The surface this nanobody covers on a nonstructural protein from Microvirus sp. is a patch of strands, helices and loops, where greasy side chains mix with polar ones. All structures and binding effects described here are computed rather than measured.

The target, possibly one domain of the protein: MLKDMFTVFDAAAKTFCIPFFSENISTAMRAFQYAANDPQSEISKYPADYTLFHFGTFDHSTCEITTITPAALANALTLVIKPEVNTDV

The starting nanobody: QVQLVESGGGLVQTGDSLRLSCAASGRTSSIAEMGWFRQAPGKERELVAAIIWSIGTTYYADFAKGRFTISRDNAKNMLYLRMSSLKPEDTAVYYCAANVVDTDDGELEVKWYWGQGTQVTVSS

In silico complex, binder last:
Amino acid sequence: MLKDMFTVFDAAAKTFCIPFFSENISTAMRAFQYAANDPQSEISKYPADYTLFHFGTFDHSTCEITTITPAALANALTLVIKPEVNTDV
Amino acid sequence: QVQLVESGGGLVQTGDSLRLSCAASGRTSSIAEMGWFRQAPGKERELVAAIIWSIGTTYYADFAKGRFTISRDNAKNMLYLRMSSLKPEDTAVYYCAANVVDTDDGELEVKWYWGQGTQVTVSS
């Protein structure tokens, strides 16, 4: 049984964040979109700096990791929902 | 380096349809994501729709759902936005954008490239 491995690249820091597992690309995208719209997250504040990557799988039966060349998916800039903002705040 | 050229904008009436096109050239193999953004006068640039290049997943801003369709032609390096049921509030400059992920001298670089924009004006 395989889990997909993902990370987020922080272009300002030029580092990959601590990786995480997800059942598939769709569930990883949903989690990333949630983070991009969480006002407590750095991703929501600087969305253009953060890009989701898929880089491998983890086998639950063997504890084997299989990597691929990291594949860029969505950048948070396209996932942030920005309502019209009052300028008086 | 990627170049983006939009076309298809213009003046239309409420209820009309319009198709925008974006031609991508240069290092198009490094494109990870493309999308359409728009900016009305006095407002911030906002997402309209995007497509993740490797997997074809699309998503849309709430105002675009049900009215706009993003699509691509990989063979021609073209991105499209079909807009239907247009409203005066859709009046804006529409920009094609591409997120390019490339390795430069062993270091990963992530950058957004933008077209010049195409004006869409919807009269009442």

Residues are numbered sequentially along each chain, without an antibody numbering scheme. Substitutions are always in the binder. Each mutant is made from the best design so far, the incumbent, and compared with it.

What does Ile52Val do in CDR2? It is predicted to leave the complex about as stable, and the start remains the incumbent. Isoleucine lies against the target's Met29, Leu73 and Ala74. The shorter valine loses Met29, but binder Thr57 picks that residue up, which may compensate.

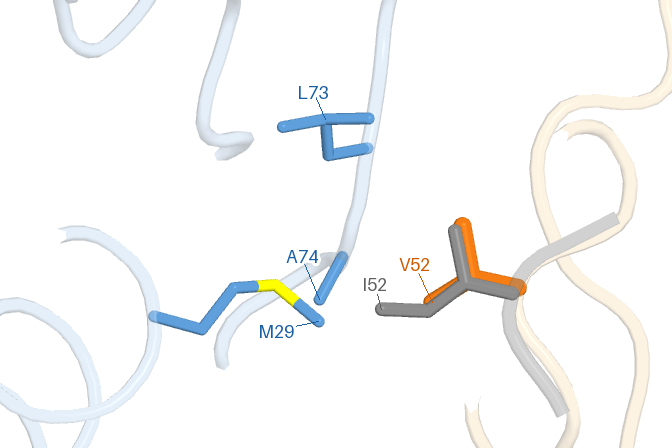
Ile52Val by the target's Met29, Leu73 and Ala74, with the old side chain gray, the new one orange and target residues blue. Here and below, any dashes link polar atoms that lie close in one sampled model; the discussion ignores those that don't recur across predictions.

How does Ile55Gly, also in CDR2, fare? It underperforms badly in silico and is dropped. Isoleucine meets Ile25 on a target helix, whereas glycine makes no lasting contact. Losing that hydrophobic pairing, and perhaps loosening the loop, probably explains the cost.

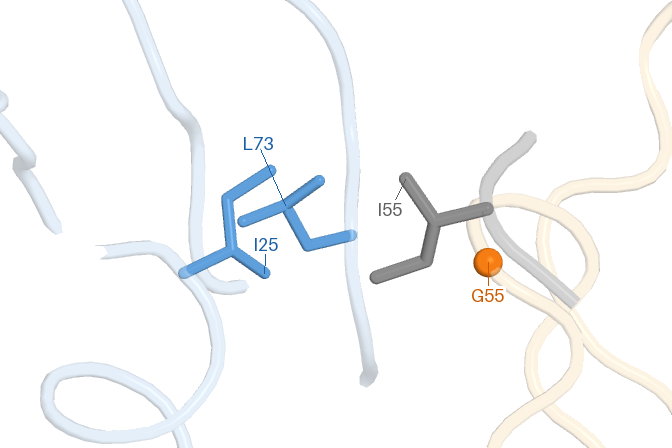
Ile55Gly with the target's Ile25 and Leu73.

What if CDR2 and CDR3 change together, in Ile52Val/Val110Ser? The pair is predicted to destabilize the complex and is set aside. Val52 again gives up the target's Met29, while position 110 trades contact with the target's Phe9 for a hydrogen bond to Thr51. Since Ile52Val alone is neutral, suspicion falls on serine, whose hydroxyl may suit this aromatic neighborhood poorly.

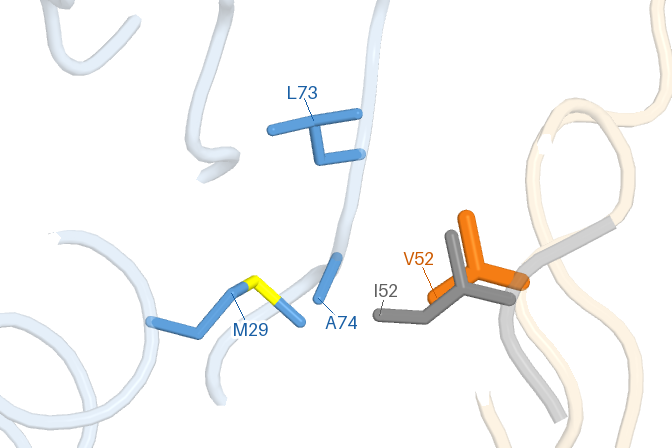
Ile52Val with the target's Met29, Leu73 and Ala74.

What follows from Val101Gly in CDR3? Strong destabilization is predicted, so the incumbent stands. Valine rests against the target's Phe53 and Ala72, while glycine only grazes Ala72. Binder Glu107 also loses its salt bridge to the target's Lys14, suggesting that valine both covers a hydrophobic spot and steadies the loop.

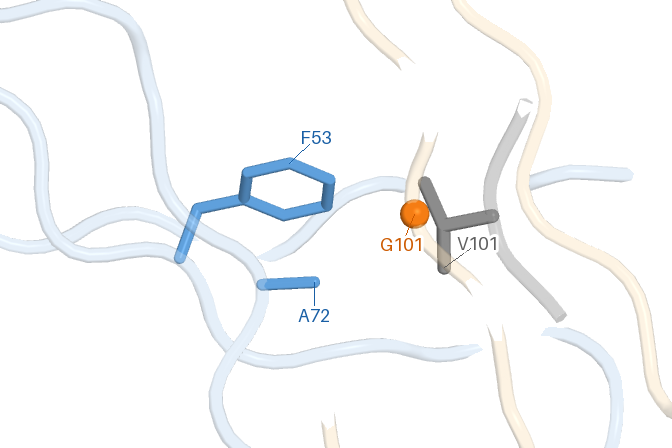
Val101Gly with the target's Phe53 and Ala72.

How does Trp53Val in CDR2 compare? This mutant outperforms the start in silico and becomes the incumbent. Neither tryptophan nor valine keeps up any contact with the target, so the contacts do not explain the gain. An effect on the loop's shape is one possibility.

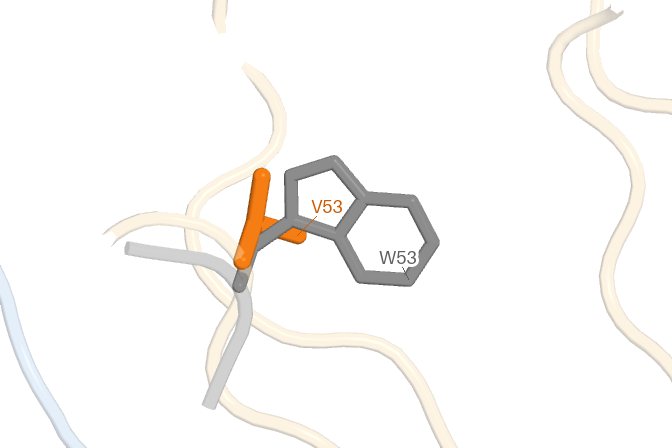
Trp53Val, with no target residue near enough to be drawn.

What happens with Ile52Leu/Val101Phe? The mutant is predicted to destabilize the complex severely and is discarded. In the incumbent, Ile52 meets the target's Met29, Leu73 and Ala74, and Val101 meets Phe53 and Ala72. The mutant cannot be placed reliably on the target. Altered branching or added bulk could spoil the fit, but neither substitution is tested alone.

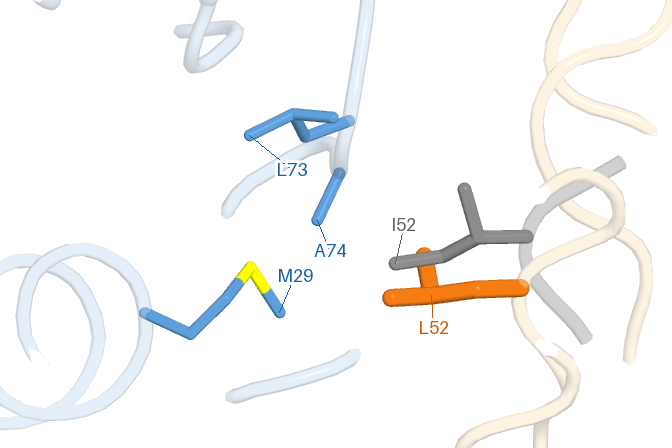
Ile52Leu with the target's Met29, Leu73 and Ala74.

What is the effect of Val110Arg in CDR3? It underperforms by a wide margin in silico and is not kept. Valine touches the target's Phe9, but with arginine no trustworthy arrangement of the complex emerges. A long, charged side chain probably fits poorly here, consistent with the suspicion about polar serine.

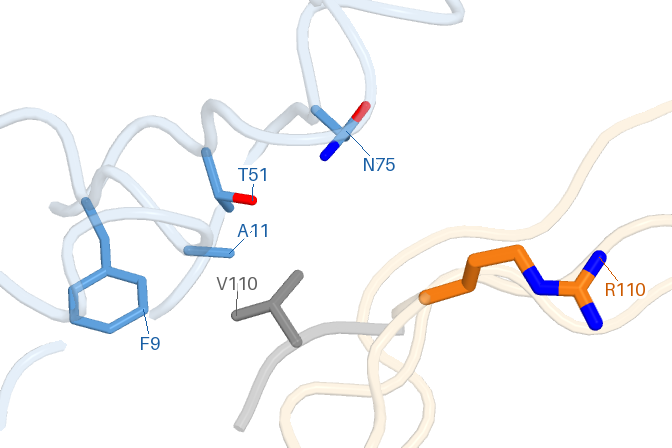
Val110Arg laid onto the earlier design's pose, with the target's Phe9, Ala11, Thr51 and Asn75.

Where does Ala50Gly/Tyr59Pro leave the design? Predicted stability falls sharply, and both CDR2 substitutions are abandoned. Ala50 contacts the target's Thr78, and Tyr59 contacts Thr78 and Leu79. Glycine loses touch and proline merely brushes Thr78, which binder Phe37 also releases. Thinner coverage of this helix or a disturbed binder backbone could be responsible, and the blame cannot be divided.

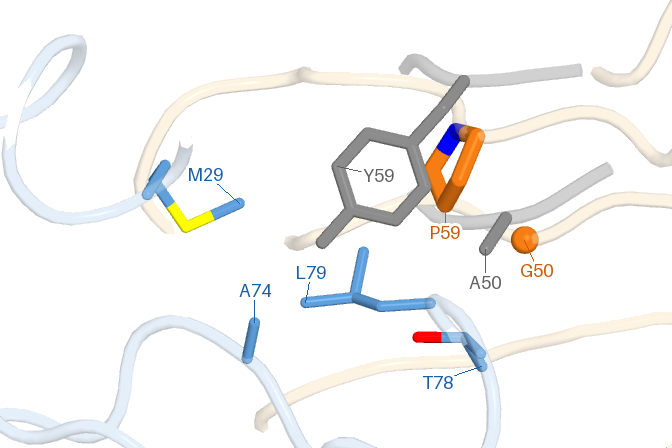
Ala50Gly/Tyr59Pro with the target's Met29, Ala74, Thr78 and Leu79.

What about Glu33Ser/Leu108Glu, in CDR1 and CDR3? In silico it greatly underperforms the incumbent, which stays. Glu33 hydrogen-bonds to the target's Thr78 and the backbone of Asn75, while Leu108 nestles among the target's Phe9, Phe16 and Phe53. The mutant's placement is too uncertain to read. Shortening a polar anchor and putting charge among aromatic rings are both plausible causes.

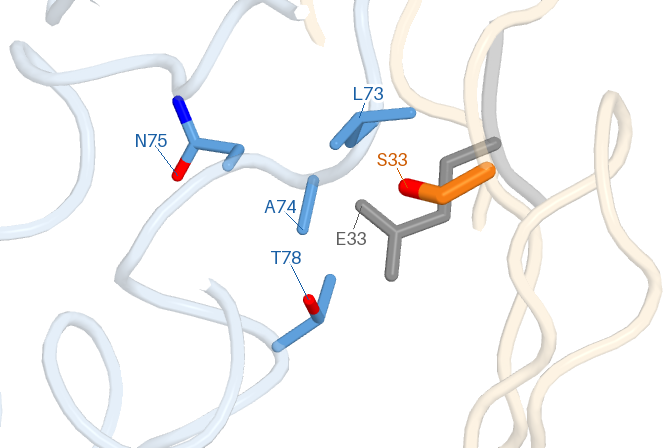
Glu33Ser with the target's Leu73, Ala74, Asn75 and Thr78.

How does the complex respond to Glu107Asp in CDR3? Little change is predicted, and the incumbent is retained. Glutamate forms a salt bridge with the target's Lys14 that the shorter aspartate does not maintain. Binder Glu109 takes over the bridge, which may be why the loss goes unfelt.

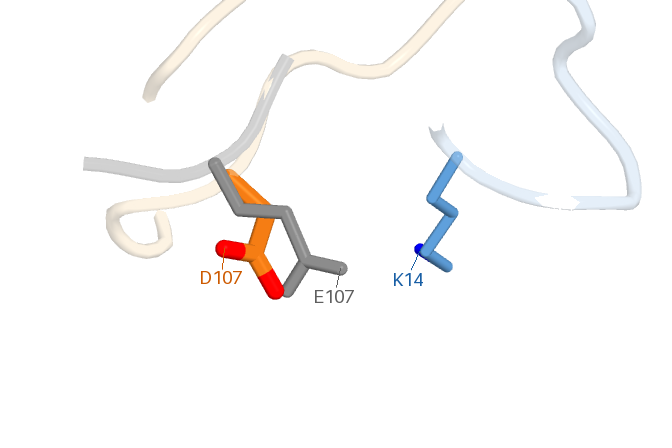
Glu107Asp with the target's Lys14.

What comes of Leu108Tyr, next along the loop? It is predicted to stabilize the complex and joins Trp53Val in the incumbent. Tyrosine keeps leucine's contacts with the target's Phe9, Phe16 and Phe53 and extends to Pro70, so its broad ring probably covers this aromatic patch more fully. Some other contacts lapse, but binder Asn99 gains a hydrogen bond to the target's Thr51, and Val110 reaches Phe53.

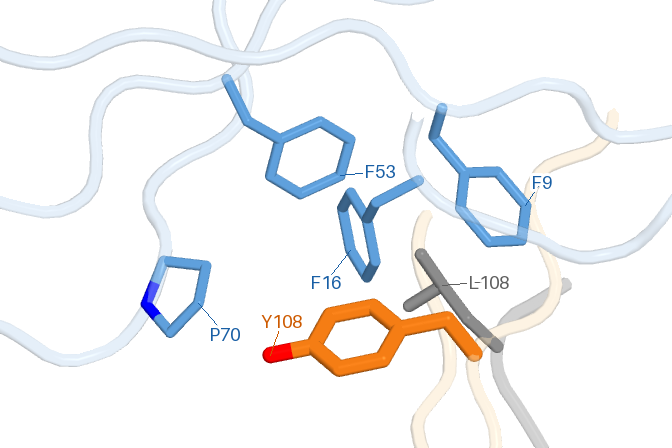
Leu108Tyr with the target's Phe9, Phe16, Phe53 and Pro70.

How does Tyr59Leu/Trp112Met, in CDR2 and CDR3, perform? It outperforms the incumbent in silico, and both substitutions are carried forward. Leucine keeps the contacts that tyrosine by now makes with the target's Met29 and Leu79. Methionine retains the target's Asn75 and Leu77 but gives up Ala48, Thr78 and the hydrogen bond to Asn75, while binder Phe37 regains Thr78. Slimmer side chains may let the target's helix settle better, though neither can be credited alone.

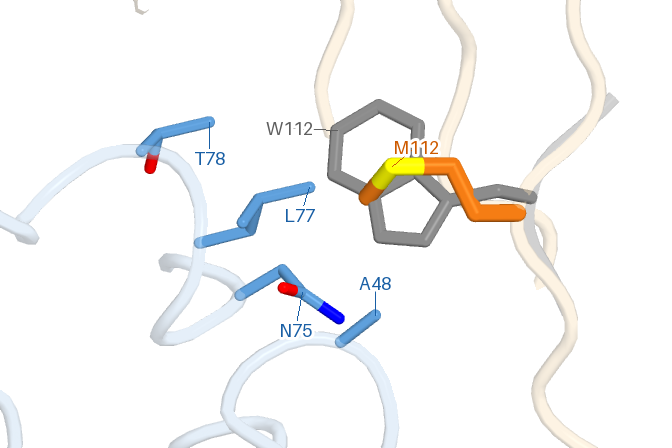
Trp112Met with the target's Ala48, Asn75, Leu77 and Thr78.

What does Ala32Tyr bring to CDR1? It is predicted to destabilize the complex substantially and is rejected. Alanine only skims the target's Ala72 and Leu73. Tyrosine presses against both, reaches Ala74 and hydrogen-bonds to Thr51. Yet binder Phe37, Ile55 and Leu59 lose the target's Thr78, Leu73 and Met29 respectively, suggesting that the ring wedges the partners out of their better fit.

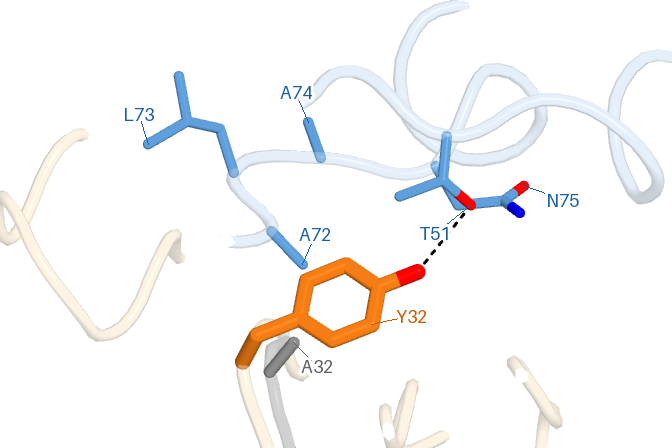
Ala32Tyr with the target's Thr51, Ala72, Leu73, Ala74 and Asn75.

What is the result of Glu33Asp, its neighbor? The mutant falls far short of the incumbent in silico and goes no further. Aspartate preserves the hydrogen bonds to the target's Thr78 and Asn75 backbone, but no longer lies snugly against Thr78. Binder Ile55 and Leu59 also lose the target's Leu73 and Met29. Making the same bonds with a shorter arm may pull the interface out of register.

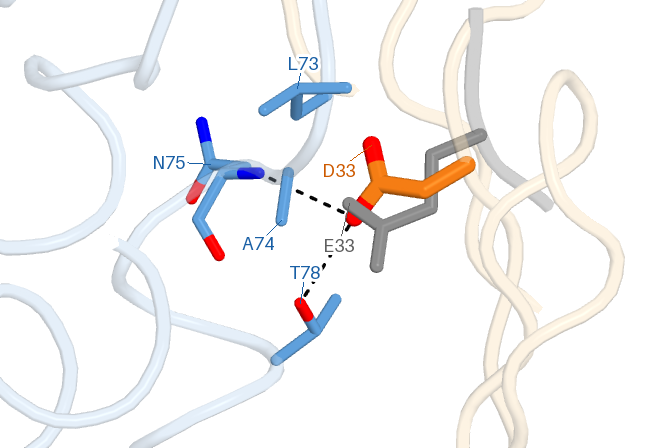
Glu33Asp with the target's Leu73, Ala74, Asn75 and Thr78.

How does Asn99Arg in CDR3 turn out? A large loss of stability is predicted, leaving the incumbent in place. Asparagine hydrogen-bonds to the target's Thr51 and sits against Asn75. The arginine mutant yields no dependable model of the complex, perhaps because this compact polar site cannot house a long cation.

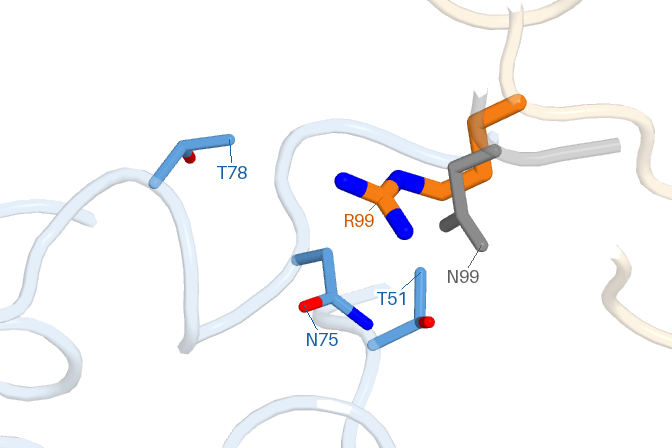
Asn99Arg with the target's Thr51, Asn75 and Thr78.

What does Val110Ala do? It performs about level with the incumbent in silico and is not adopted. Alanine keeps the target's Phe9 and loses Phe53, while binder Val101 regains the target's Ala72. Taken with serine and arginine, this suggests that being small and nonpolar matters more here than valine's exact shape.

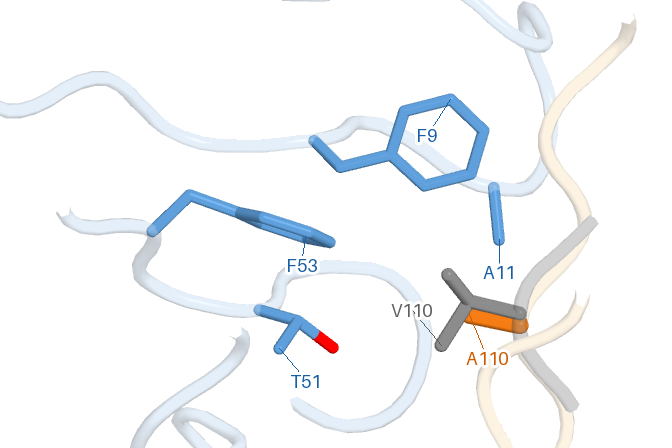
Val110Ala with the target's Phe9, Ala11, Thr51 and Phe53.

And how does Ile52Tyr compare? It underperforms in silico, so Ile52 stays. Tyrosine keeps the target's Met29 and Ala74, reaches Leu79 and hydrogen-bonds to Thr78. However, it abandons Leu73, and binder Leu59 loses Met29. Since valine keeps Leu73 and is tolerated, a compact branched side chain seems to fit better than a long ring.

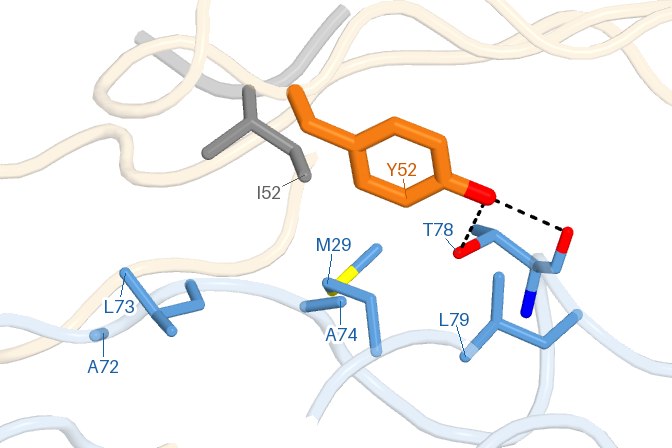
Ile52Tyr with the target's Met29, Ala72, Leu73, Ala74, Thr78 and Leu79.

The best design overall is Trp53Val/Tyr59Leu/Leu108Tyr/Trp112Met, which far outperforms the start in silico and has a confidently modelled interface.

Its sequence is: QVQLVESGGGLVQTGDSLRLSCAASGRTSSIAEMGWFRQAPGKERELVAAIIVSIGTTLYADFAKGRFTISRDNAKNMLYLRMSSLKPEDTAVYYCAANVVDTDDGEYEVKMYWGQGTQVTVSS

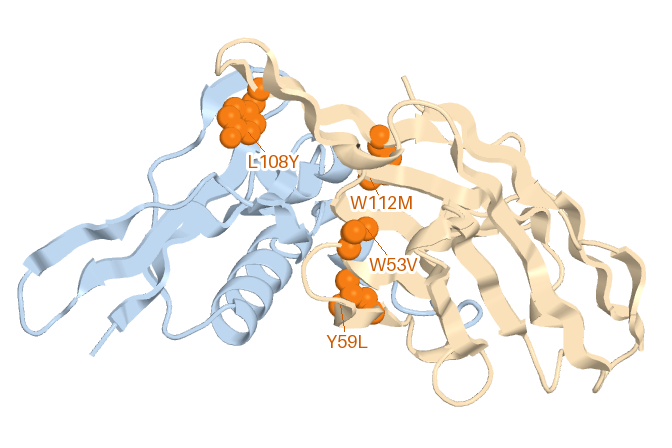
The whole final complex, with the target pale blue, the binder pale orange and side chains that differ from the start as orange spheres.

For this target, the predictions favor close hydrophobic coverage around well-placed polar anchors. The target's Phe9, Phe16 and Phe53 suit tyrosine at binder position 108, supported by valine at 101 and a small nonpolar residue at 110. Its Ile25, Met29 and Leu73 suit isoleucine at binder position 55 and isoleucine or valine at 52. The target's helix from Leu77 to Leu79 is covered by binder Phe37, Leu47, Ala50 and Trp114, with Leu59 and Met112 favored as a pair. Away from direct contact, valine is preferred to tryptophan at binder position 53.

Among polar residues, the predictions favor full-length glutamate at binder position 33, facing the target's Asn75 and Thr78, and asparagine at 99, facing Thr51. The target's Lys14 can pair with glutamate at either 107 or 109. They argue against glycine at 55 or 101, tyrosine at 32 or 52, arginine at 99 or 110, and probably serine at 110. Extra contacts bring no predicted benefit in the mutants where a bulky side chain appears to unseat its neighbors.